# Binder design notes: RNA methyltransferase At5g10620

Target, RNA methyltransferase At5g10620 from Pentapetalae (possibly one domain of it): MAPSLSASLYTKNSTPCPGRRSKYTGQSVRALPIRILTVGKKRSRGLQLLVDEYIDKLRYYCCVDDIQIRSNPKNARDVRAQIEDEDMDVMGLIRFDDWVVMLDEHGLDIRSDQMADLLGDAGNTGASRLSFCIGGPYGHGQQLRERANISIKLSSMVLNHQIALIVLIEQLYRKLAGKTLGYAAYA
Binder, starting design, a 66-residue minibinder: MTRDQRIYRRLRRLLESVLRNFPDLSPRTKRGLAETLAEALAEAADDEQLRREGAADFFEMARRAS

Modelled complex:
């Protein structure tokens, strides 16, 4: 068998998954590989540096992929066509066995402890990975909305997708590293 | 507390959390974060004095952490 696809699944080393090390809460929590899918414009250099440093620290605890989907800047089409194009790109990156968390301003307003519950519950669902989806300036498309397992907002005061990304990666780090304060730091 | 003050406090707490959790971020990255948060405050808050004072606070926090 000469399986370039199977070799990708069997021998892939481009995003190594370090062993799970965070058990300091006294509970066994299965840390699924995490994908962060962002739709938007190219990030500023400063934001990209922060995200890259955060992702490096997160990778101590689990596999993390940072996937950027361009907000179709070369096609100045109408808003609906842009949403549909972005939606198709996002859906092409989602597998049937993903647990999909859609970040949306109309989603469930969750606290910091509820984020930890979400991470633990996803590990118990039989899903193979956790995919967090942050939409572009016009929001998510219908296919992703129908596919998402849960729709959340990280804070009622999250103002744009750049801040949502910073909040998400900070909260993921706090929960995986066991640095939970027991209340939402952003309320 | 006003809506604008809540926005400022939320962004400030995010900055504090990042700086506390990652004291070894480069000074350039810490400044970049402060810039990003100052821009978010300026876009969201209506109170011009709060926007100026908040931005100055974010940059000072990043500088002290460096």
């Amino acid at each position: 068998m000469a399986p370039s696809l199977s070799a990708s699944l069997y021998t892939k080393n481009s995003t190594p998954c370090p062993g799970r090390r965070s058990k300091y809460t006294g509970q066994s929590v299965r840390a699924l590989p995490i994908r962060i899918l962002t739709v938007g414009k190219k990030r500023s250099r400063g934001l990209q540096l922060l995200v890259d440093e955060y992702i490096d620290k997160l990778r101590y605890y689990c596999c993390v992929d940072d996937i950027q989907i361009r907000s179709n800047p070369k096609n100045a089409r109408d808003v609906r066509a842009q949403i549909e194009d972005e939606d198709m790109d996002v859906m092409g990156l989602i597998r049937f066995d993903d647990w999909v968390v859609m970040l949306d301003e109309h989603g469930l307003d969750i606290r910091s402890d509820q984020m930890a519950d979400l991470l633990g519950d996803a590990g118990n669902t039989g899903a193979s990975r956790l995919s967090f989806c942050i939409g572009g300036p016009y929001g998510h498309g219908q296919q992703l909305r129908e596919r998402a397992n849960i729709s959340i907002k990280l804070s009622s005061m999250v103002l744009n997708h750049q801040i949502a990304l910073i909040v998400l990666i900070e909260q993921l780090y706090r929960k995986l590293a066991g640095k939970t304060l027991g209340y939402a730091a952003y309320a | 507390m006003t809506r604008d003050q809540r926005i400022y406090r939320r962004l400030r707490r995010l900055l504090e959390s990042v700086l506390r959790n990652f004291p070894d971020l480069s000074p350039r990255t810490k400044r970049g974060l402060a810039e990003t948060l100052a821009e978010a405050l300026a876009e969201a808050a209506d109170d011009e004095q709060l926007r100026r004072e908040g931005a100055a606070d974010f940059f000072e926090m990043a500088r002290r952490a460096s």

RNA methyltransferases attach methyl groups to RNA. The surface considered here is built mainly from two stretches of target helix. One runs from R45 to K57 and the other from Q162 to R174, with nearby loop residues S44, S155, M157, L159 and N160. It mixes oily side chains (L49, L50, I163, I166, V167), aromatic ones (Y54, Y173) and charged ones (R45, E53, K57, E170, R174).

The binder meets it with two helices and the loop between them. In helix 1, L11 and L14 lie against I163, I166 and V167, while S17 and N21 hydrogen-bond to E170. In the loop, F22 meets Y54, K57 and Y173, and L25 meets L50 and E53. In helix 2, R28, T29 and L33 run along R45, L49, L50 and E53. Everything below, shapes and binding outcomes alike, comes from computed prediction; nothing has been measured.

1. The first mutant carries V18M and N21Y, both in helix 1. V18 rests on the target's Y54 and E170, and N21 hydrogen-bonds to E170. As a result of V18M and N21Y, predicted affinity decreases, and the starting design remains the best design so far. M18 reaches L50, Y54, I166 and E170, while Y21 lies against R174, L181 and Y183. Contact is broader, but the hydrogen bond from position 21 is gone, which may be part of the cost.

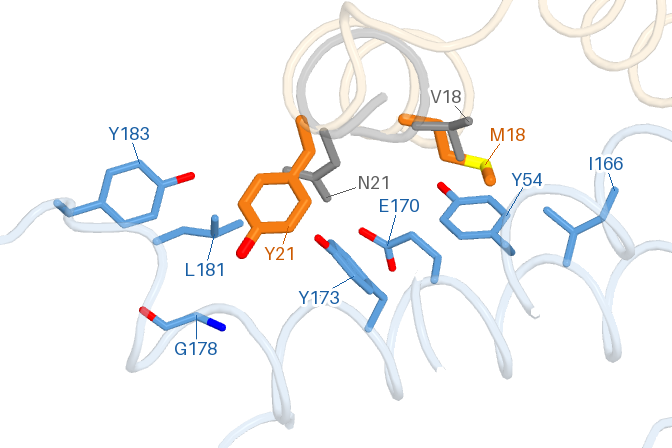
V18M and N21Y near the target's Y54, I166, E170 and Y183, with old side chains in gray, new ones in orange and target residues in blue. These views use one predicted model apiece and draw its polar contacts as dashes; the text follows the consensus of the predictions, so the two can differ.

2. This mutant combines F22M in the loop with E43F in helix 2. F22 touches the target's Y54, K57 and Y173; E43 hydrogen-bonds to N160. The complex between the target and the F22M/E43F variant is predicted to bind far more tightly than the running best, so both substitutions are carried forward. M22 now meets E53, Y54 and K57, whereas F43 makes no steady contact with the target. These contacts don't account for so large a gain, and the pair was not separated.

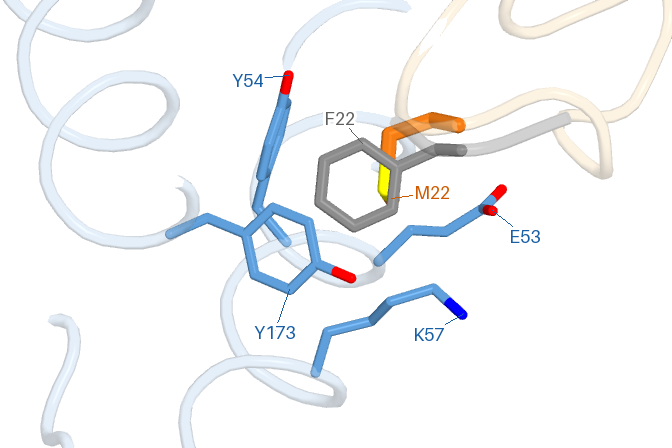
F22M beside the target's E53, Y54, K57 and Y173.

3. Here the substitutions are M22Y in the loop and R28D at the start of helix 2. M22 touches E53, Y54 and K57 of the target. R28 lies along R45 and L49, with its positive charge close to R45's own. Scored the M22Y/R28D variant; the predicted verdict is strongly detrimental, and the best design so far stands. The model cannot place this mutant reliably, so there are no new contacts to read. An acid facing R45 looks reasonable on charge alone, and the cause stays open.

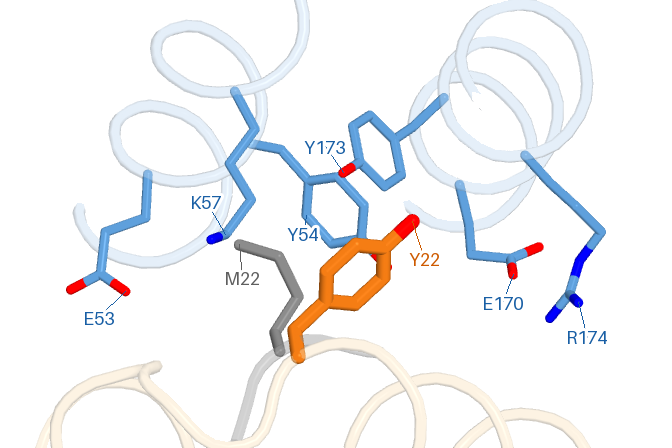
M22Y in the loop, with the target's E53, Y54, K57 and Y173 around it.

4. L14V sits in the middle of helix 1 and L25Y at the end of the loop. L14 presses on the target's I166 and V167, and L25 on L50 and E53. Under L14V and L25Y, the predicted affinity of this binder moves sharply downward, and neither is kept. No trustworthy arrangement of the complex emerges. Valine is smaller than leucine and may fill the space by I166 and V167 less well, though L25Y could equally be responsible.

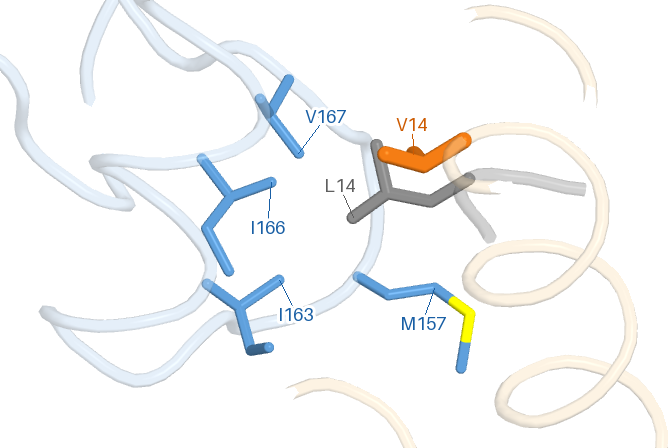
L14V facing the target's M157, I163, I166 and V167.

5. This mutant has R10M in helix 1 and L33N in helix 2. R10 only grazes the target's S155, S156 and M157, while L33 rests on L50. Here's the takeaway for R10M with L33N: predicted binding deteriorates badly, and the best design so far is unchanged. The model gives no dependable interface for it. Asparagine's polar side chain is probably a poor partner for the oily L50, which makes L33N a suspect but not a proven culprit.

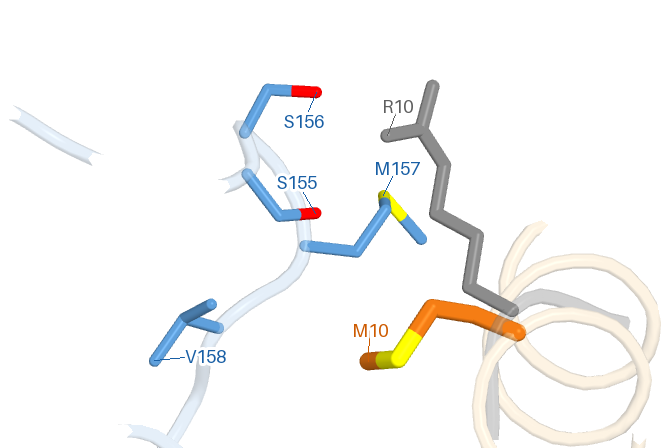
R10M near the target's S155, S156 and M157.

6. S17T in helix 1 is paired with R28E in helix 2. S17 hydrogen-bonds to the target's E170; R28 still lies on R45 and L49 with like charges close together. Computationally, the binder carrying S17T and R28E is predicted to bind favorably compared with the running best, and both substitutions are carried forward. T17 now packs against E170 in place of the hydrogen bond. E28 forms a salt bridge with R45 and keeps its contact with L49. Swapping a repulsive pair for an attractive one is the likeliest benefit.

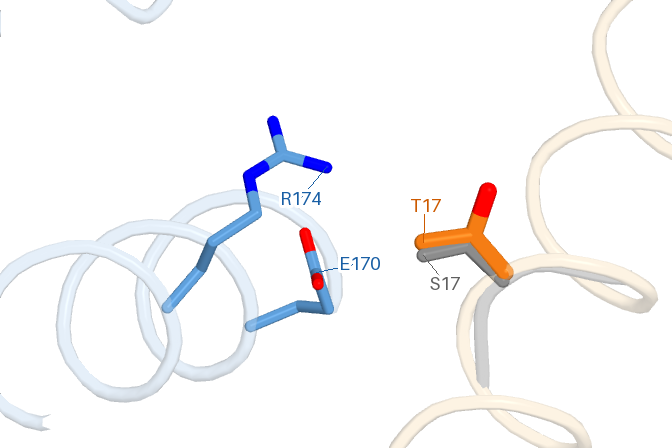
S17T beside the target's E170 and R174.

7. The next pair is M22K in the loop and T29F in helix 2. M22 now touches E53, Y54, K57 and Y173 of the target. T29 packs on L49, L50 and E53 and also hydrogen-bonds to E53. As a result of M22K and T29F, predicted affinity decreases sharply, so the best design so far stays in place. The binder settles in a different position: K22 has no steady contact, and F29 lands on S156. Phenylalanine may simply be too bulky for the place threonine occupied.

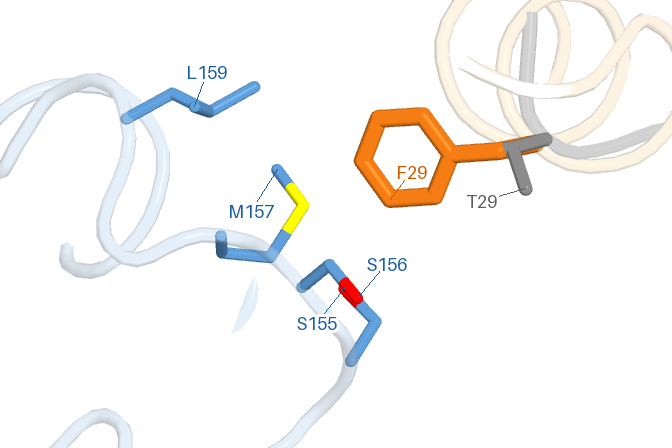
T29F near the target's S155, S156, M157 and L159, with the old binder laid onto the new pose.

8. L25Y returns, this time with E28Q. L25 touches the target's L50 and E53, and E28 holds its salt bridge with R45 while packing on L49. The complex between the target and the L25Y/E28Q variant is predicted to bind far less tightly than the running best, and both substitutions are dropped. The interface can't be modelled with any certainty. Glutamine is neutral and cannot form the salt bridge with R45, a plausible share of the loss.

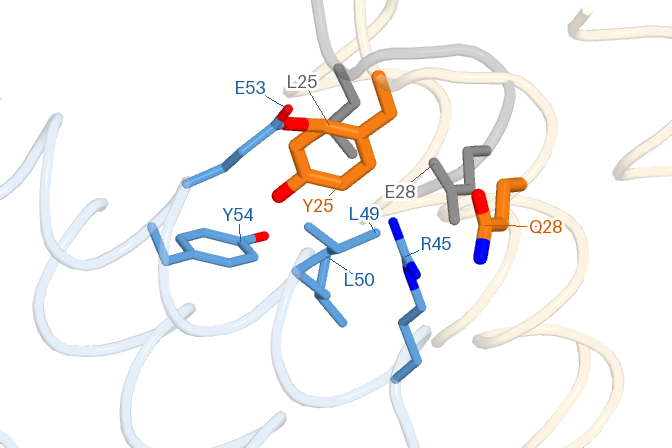
L25Y and E28Q near the target's R45, L49, L50 and E53.

9. R10L in helix 1 comes with L33V in helix 2. R10 packs on the target's M157, L33 on L50. Scored the R10L/L33V variant; the predicted verdict is strongly detrimental, and the best design so far is retained. L10 makes only faint contact with S155 and M157, while V33 still reaches L50. Elsewhere L11 loses L159, M22 loses Y173 and L25 loses L50. This wider loss of nonpolar contact probably matters more than anything at position 33 itself.

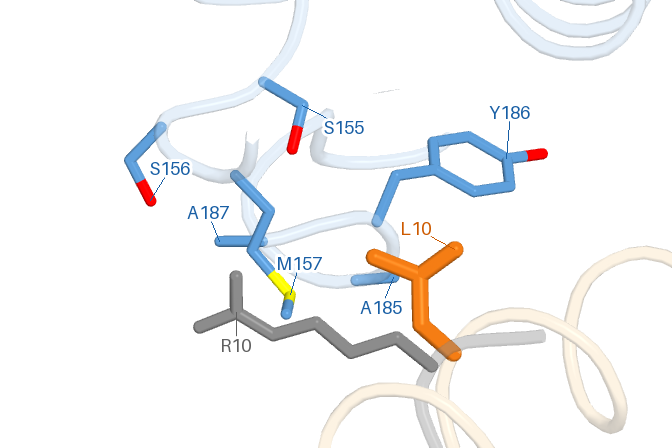
R10L near the target's S155, S156, M157 and Y186.

10. L25N in the loop joins T36N in helix 2. L25 packs on the target's L50 and E53; T36 lies lightly against S44, L47, Q162 and I166. Under L25N and T36N, the predicted affinity of this binder moves sharply downward, and the best design so far does not change. Again the complex has no reliable predicted structure. Putting a polar amide where leucine met L50 is a likely problem, although T36N cannot be cleared.

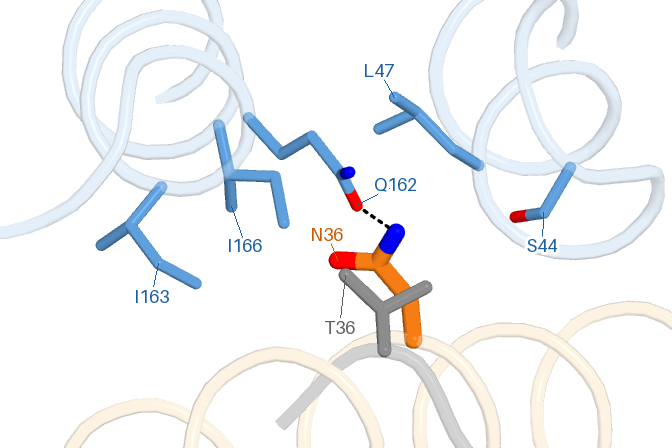
T36N among the target's S44, L47, Q162 and I166.

11. T36N appears again, now with N21T at the end of helix 1. N21 hydrogen-bonds to the target's E170, and T36 has the same light contacts as before. Here's the takeaway for N21T with T36N: predicted binding deteriorates badly, and neither is carried forward. The binder shifts on the surface. T21 just brushes Y54, N36 keeps only light contact with S44 and L47, L33 gains I166, and L11 loses I163. Losing the hydrogen bond to E170 may contribute.

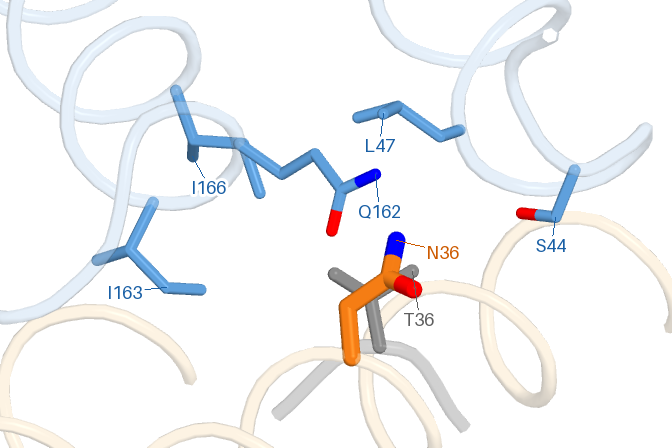
T36N, from the mutant that also has N21T, among the target's S44, L47, Q162 and I166.

12. Both substitutions here are in the loop: M22L and D24K. M22 touches E53, Y54, K57 and Y173 of the target, and D24 sits loosely near E53 and K57. Computationally, the binder carrying M22L and D24K is predicted to bind very unfavorably compared with the running best, which stays as it was. The model commits to no clear pose. Lysine at position 24 would place a positive charge near K57, a possible source of repulsion.

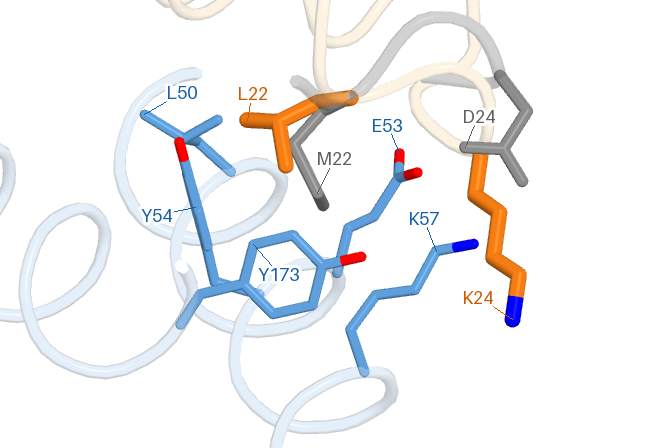
M22L and D24K near the target's E53, Y54, K57 and Y173, with the variant laid onto the earlier design's pose.

13. D24S in the loop is combined with L33V in helix 2. D24 is loosely placed by the target's E53 and K57, and L33 packs on L50. As a result of D24S and L33V, predicted affinity decreases sharply, and the best design so far holds its place. S24 and V33 keep the contacts of the residues they replace, and E28 gains packing on R45. However, L11 loses L159, M22 loses Y173 and T29 loses its hydrogen bond to E53. Serine also removes a negative charge near K57, which may hurt.

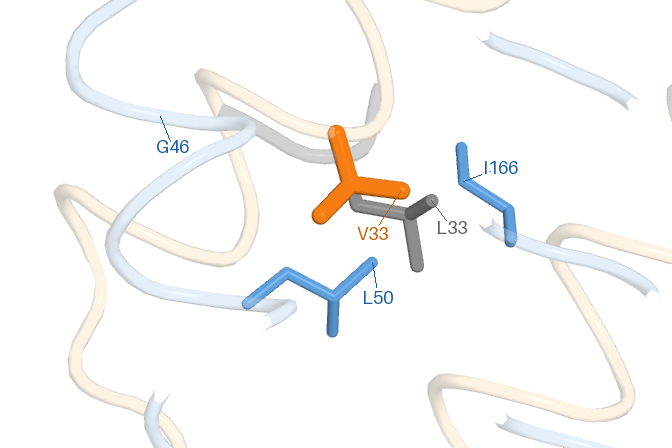
L33V against the target's G46, L50 and I166.

14. This mutant changes two positions in helix 1, I7Y and R10F. I7 barely meets the target's L159, and R10 packs on M157. The complex between the target and the I7Y/R10F variant is predicted to bind more tightly than the running best, so both substitutions are carried forward. Y7 packs on M157, and F10 covers S155, M157 and L159. L11 gives up L159 and T29 its hydrogen bond to E53. The large aromatic rings probably suit this largely nonpolar patch.

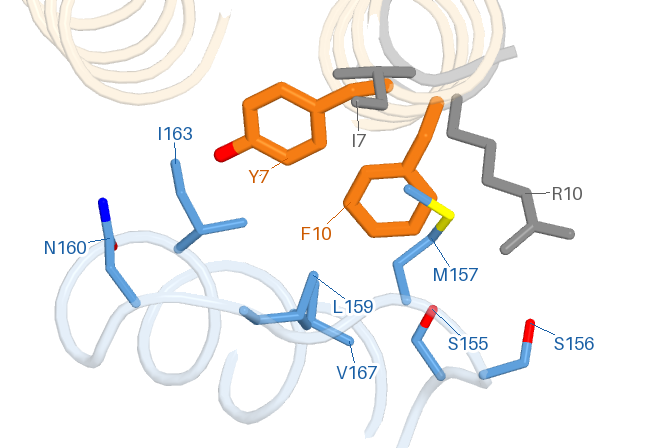
I7Y and R10F over the target's S155, M157, L159 and I163.

15. The same two positions change again, with Y7I and F10L. Y7 packs on the target's M157, and F10 on S155, M157 and L159. Scored the Y7I/F10L variant; the predicted verdict is detrimental, and the aromatic pair stays in the best design so far. I7 has no steady contact, and L10 keeps only M157. Smaller side chains without rings likely cover less of the patch.

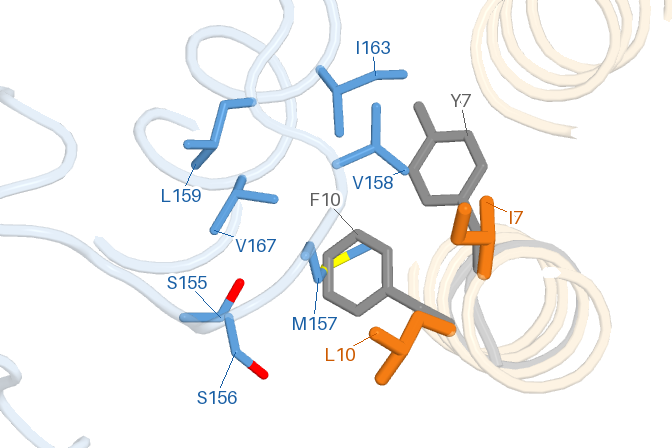
Y7I and F10L near the target's S155, M157, L159 and V167.

16. F10Y and V18I are both in helix 1. F10 packs on the target's S155, M157 and L159, and V18 on Y54. Under F10Y and V18I, the predicted affinity of this binder hardly moves, and the best design so far is kept. Y10 and I18 repeat the contacts of the residues they replace. T29 regains a hydrogen bond and packing with E53, while T17 loses E170. Both changes are conservative: tyrosine keeps an aromatic ring and isoleucine stays nonpolar.

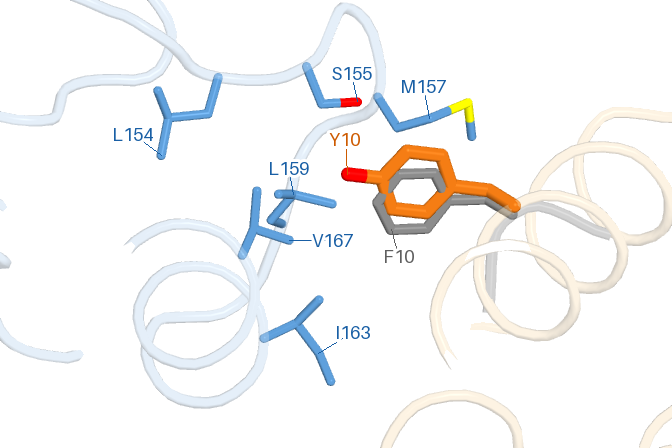
F10Y beside the target's S155, M157, L159 and I163.

17. Y7R in helix 1 is paired with M22F, which restores the starting residue in the loop. Y7 packs on the target's M157, and M22 on E53, Y54 and K57. Here's the takeaway for Y7R with M22F: predicted binding deteriorates badly, and neither is kept. R7 packs on L159, and F22 on Y54, K57 and Y173. T36 gains Q162 and A44 gains L159, but F10 loses L159 and L25 loses L50. D24 also comes close to E53, and that pairing of like charges may be unfavorable.

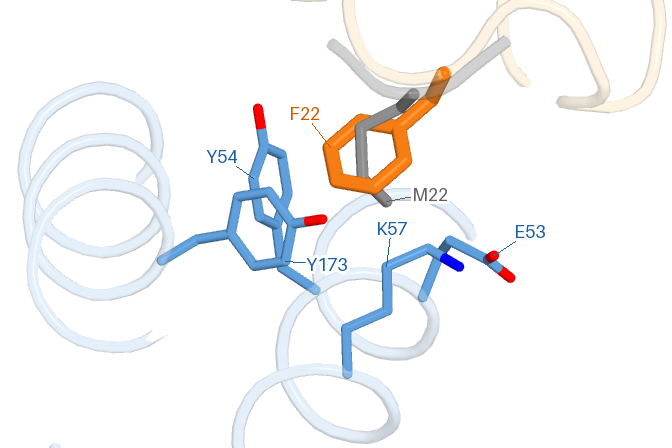
M22F beside the target's E53, Y54, K57 and Y173.

18. F10M in helix 1 comes with L33A in helix 2. F10 packs on the target's S155, M157 and L159, and L33 on L50. Computationally, the binder carrying F10M and L33A is predicted to bind comparably to the running best, which therefore stays. M10 keeps only L159, and A33 just touches L50. The contacts shrink without a predicted penalty. Methionine may serve because it is also large and nonpolar.

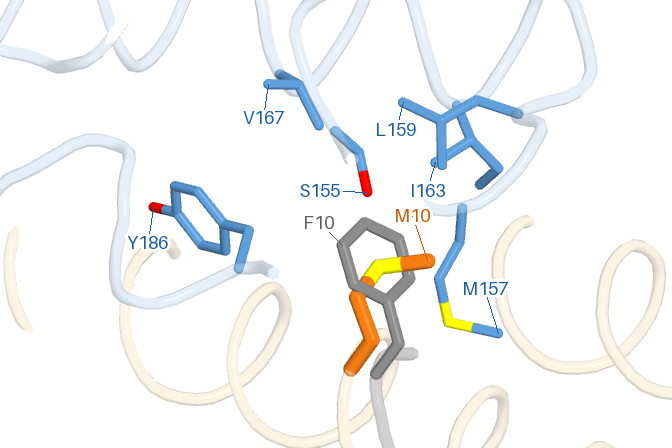
F10M near the target's S155, M157, L159 and Y186.

The overall best is the mutant from paragraph 14, with I7Y, R10F, S17T, F22M, R28E and E43F relative to the start. It is predicted to bind far better than the starting design.

Final design: MTRDQRYYRFLRRLLETVLRNMPDLSPETKRGLAETLAEALAFAADDEQLRREGAADFFEMARRAS

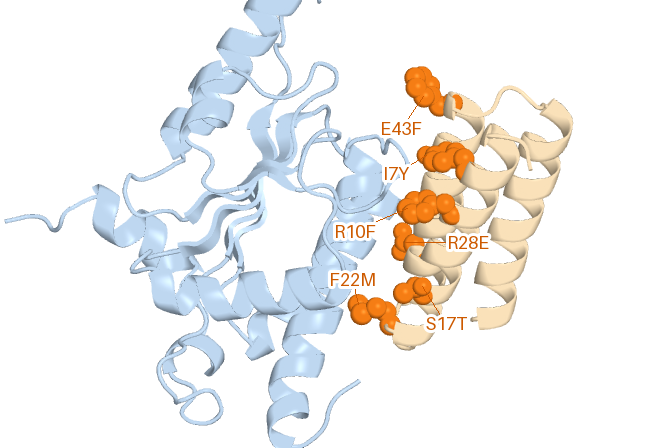
The whole final complex, with the target in pale blue, the binder in pale orange and the side chains that differ from the start shown as orange spheres.

**What this target wants from a binder**

The predictions favor a nonpolar core flanked by well-matched charges. L11 and L14 cover the target's I163, I166 and V167, and L25 covers L50 and E53. Every mutant altering L14 or L25 fares far worse, though always with a second substitution present. Near M157 and L159, the aromatic pair Y7 and F10 is favored. Position 10 also seems to accept tyrosine or methionine, while leucine there does poorly in both of its pairings.

Position 28 wants a negative charge facing R45. Glutamate does well, but aspartate appears in a failed pair, so charge alone is no guarantee. N21 is best left to hydrogen-bond with E170. At position 22, beside E53, Y54 and K57, methionine is the favored choice; tyrosine, lysine, leucine and phenylalanine all appear in much weaker mutants, and the contacts don't fully say why.

It seems wise to avoid polar residues at 25 and 33, a bulky ring at 29, loss of the acid at 24, and asparagine at 36. Position 33 remains uncertain: alanine is tolerated in one pairing, yet valine appears in two poor ones. Since every mutant changes two positions, these are leanings to test one substitution at a time.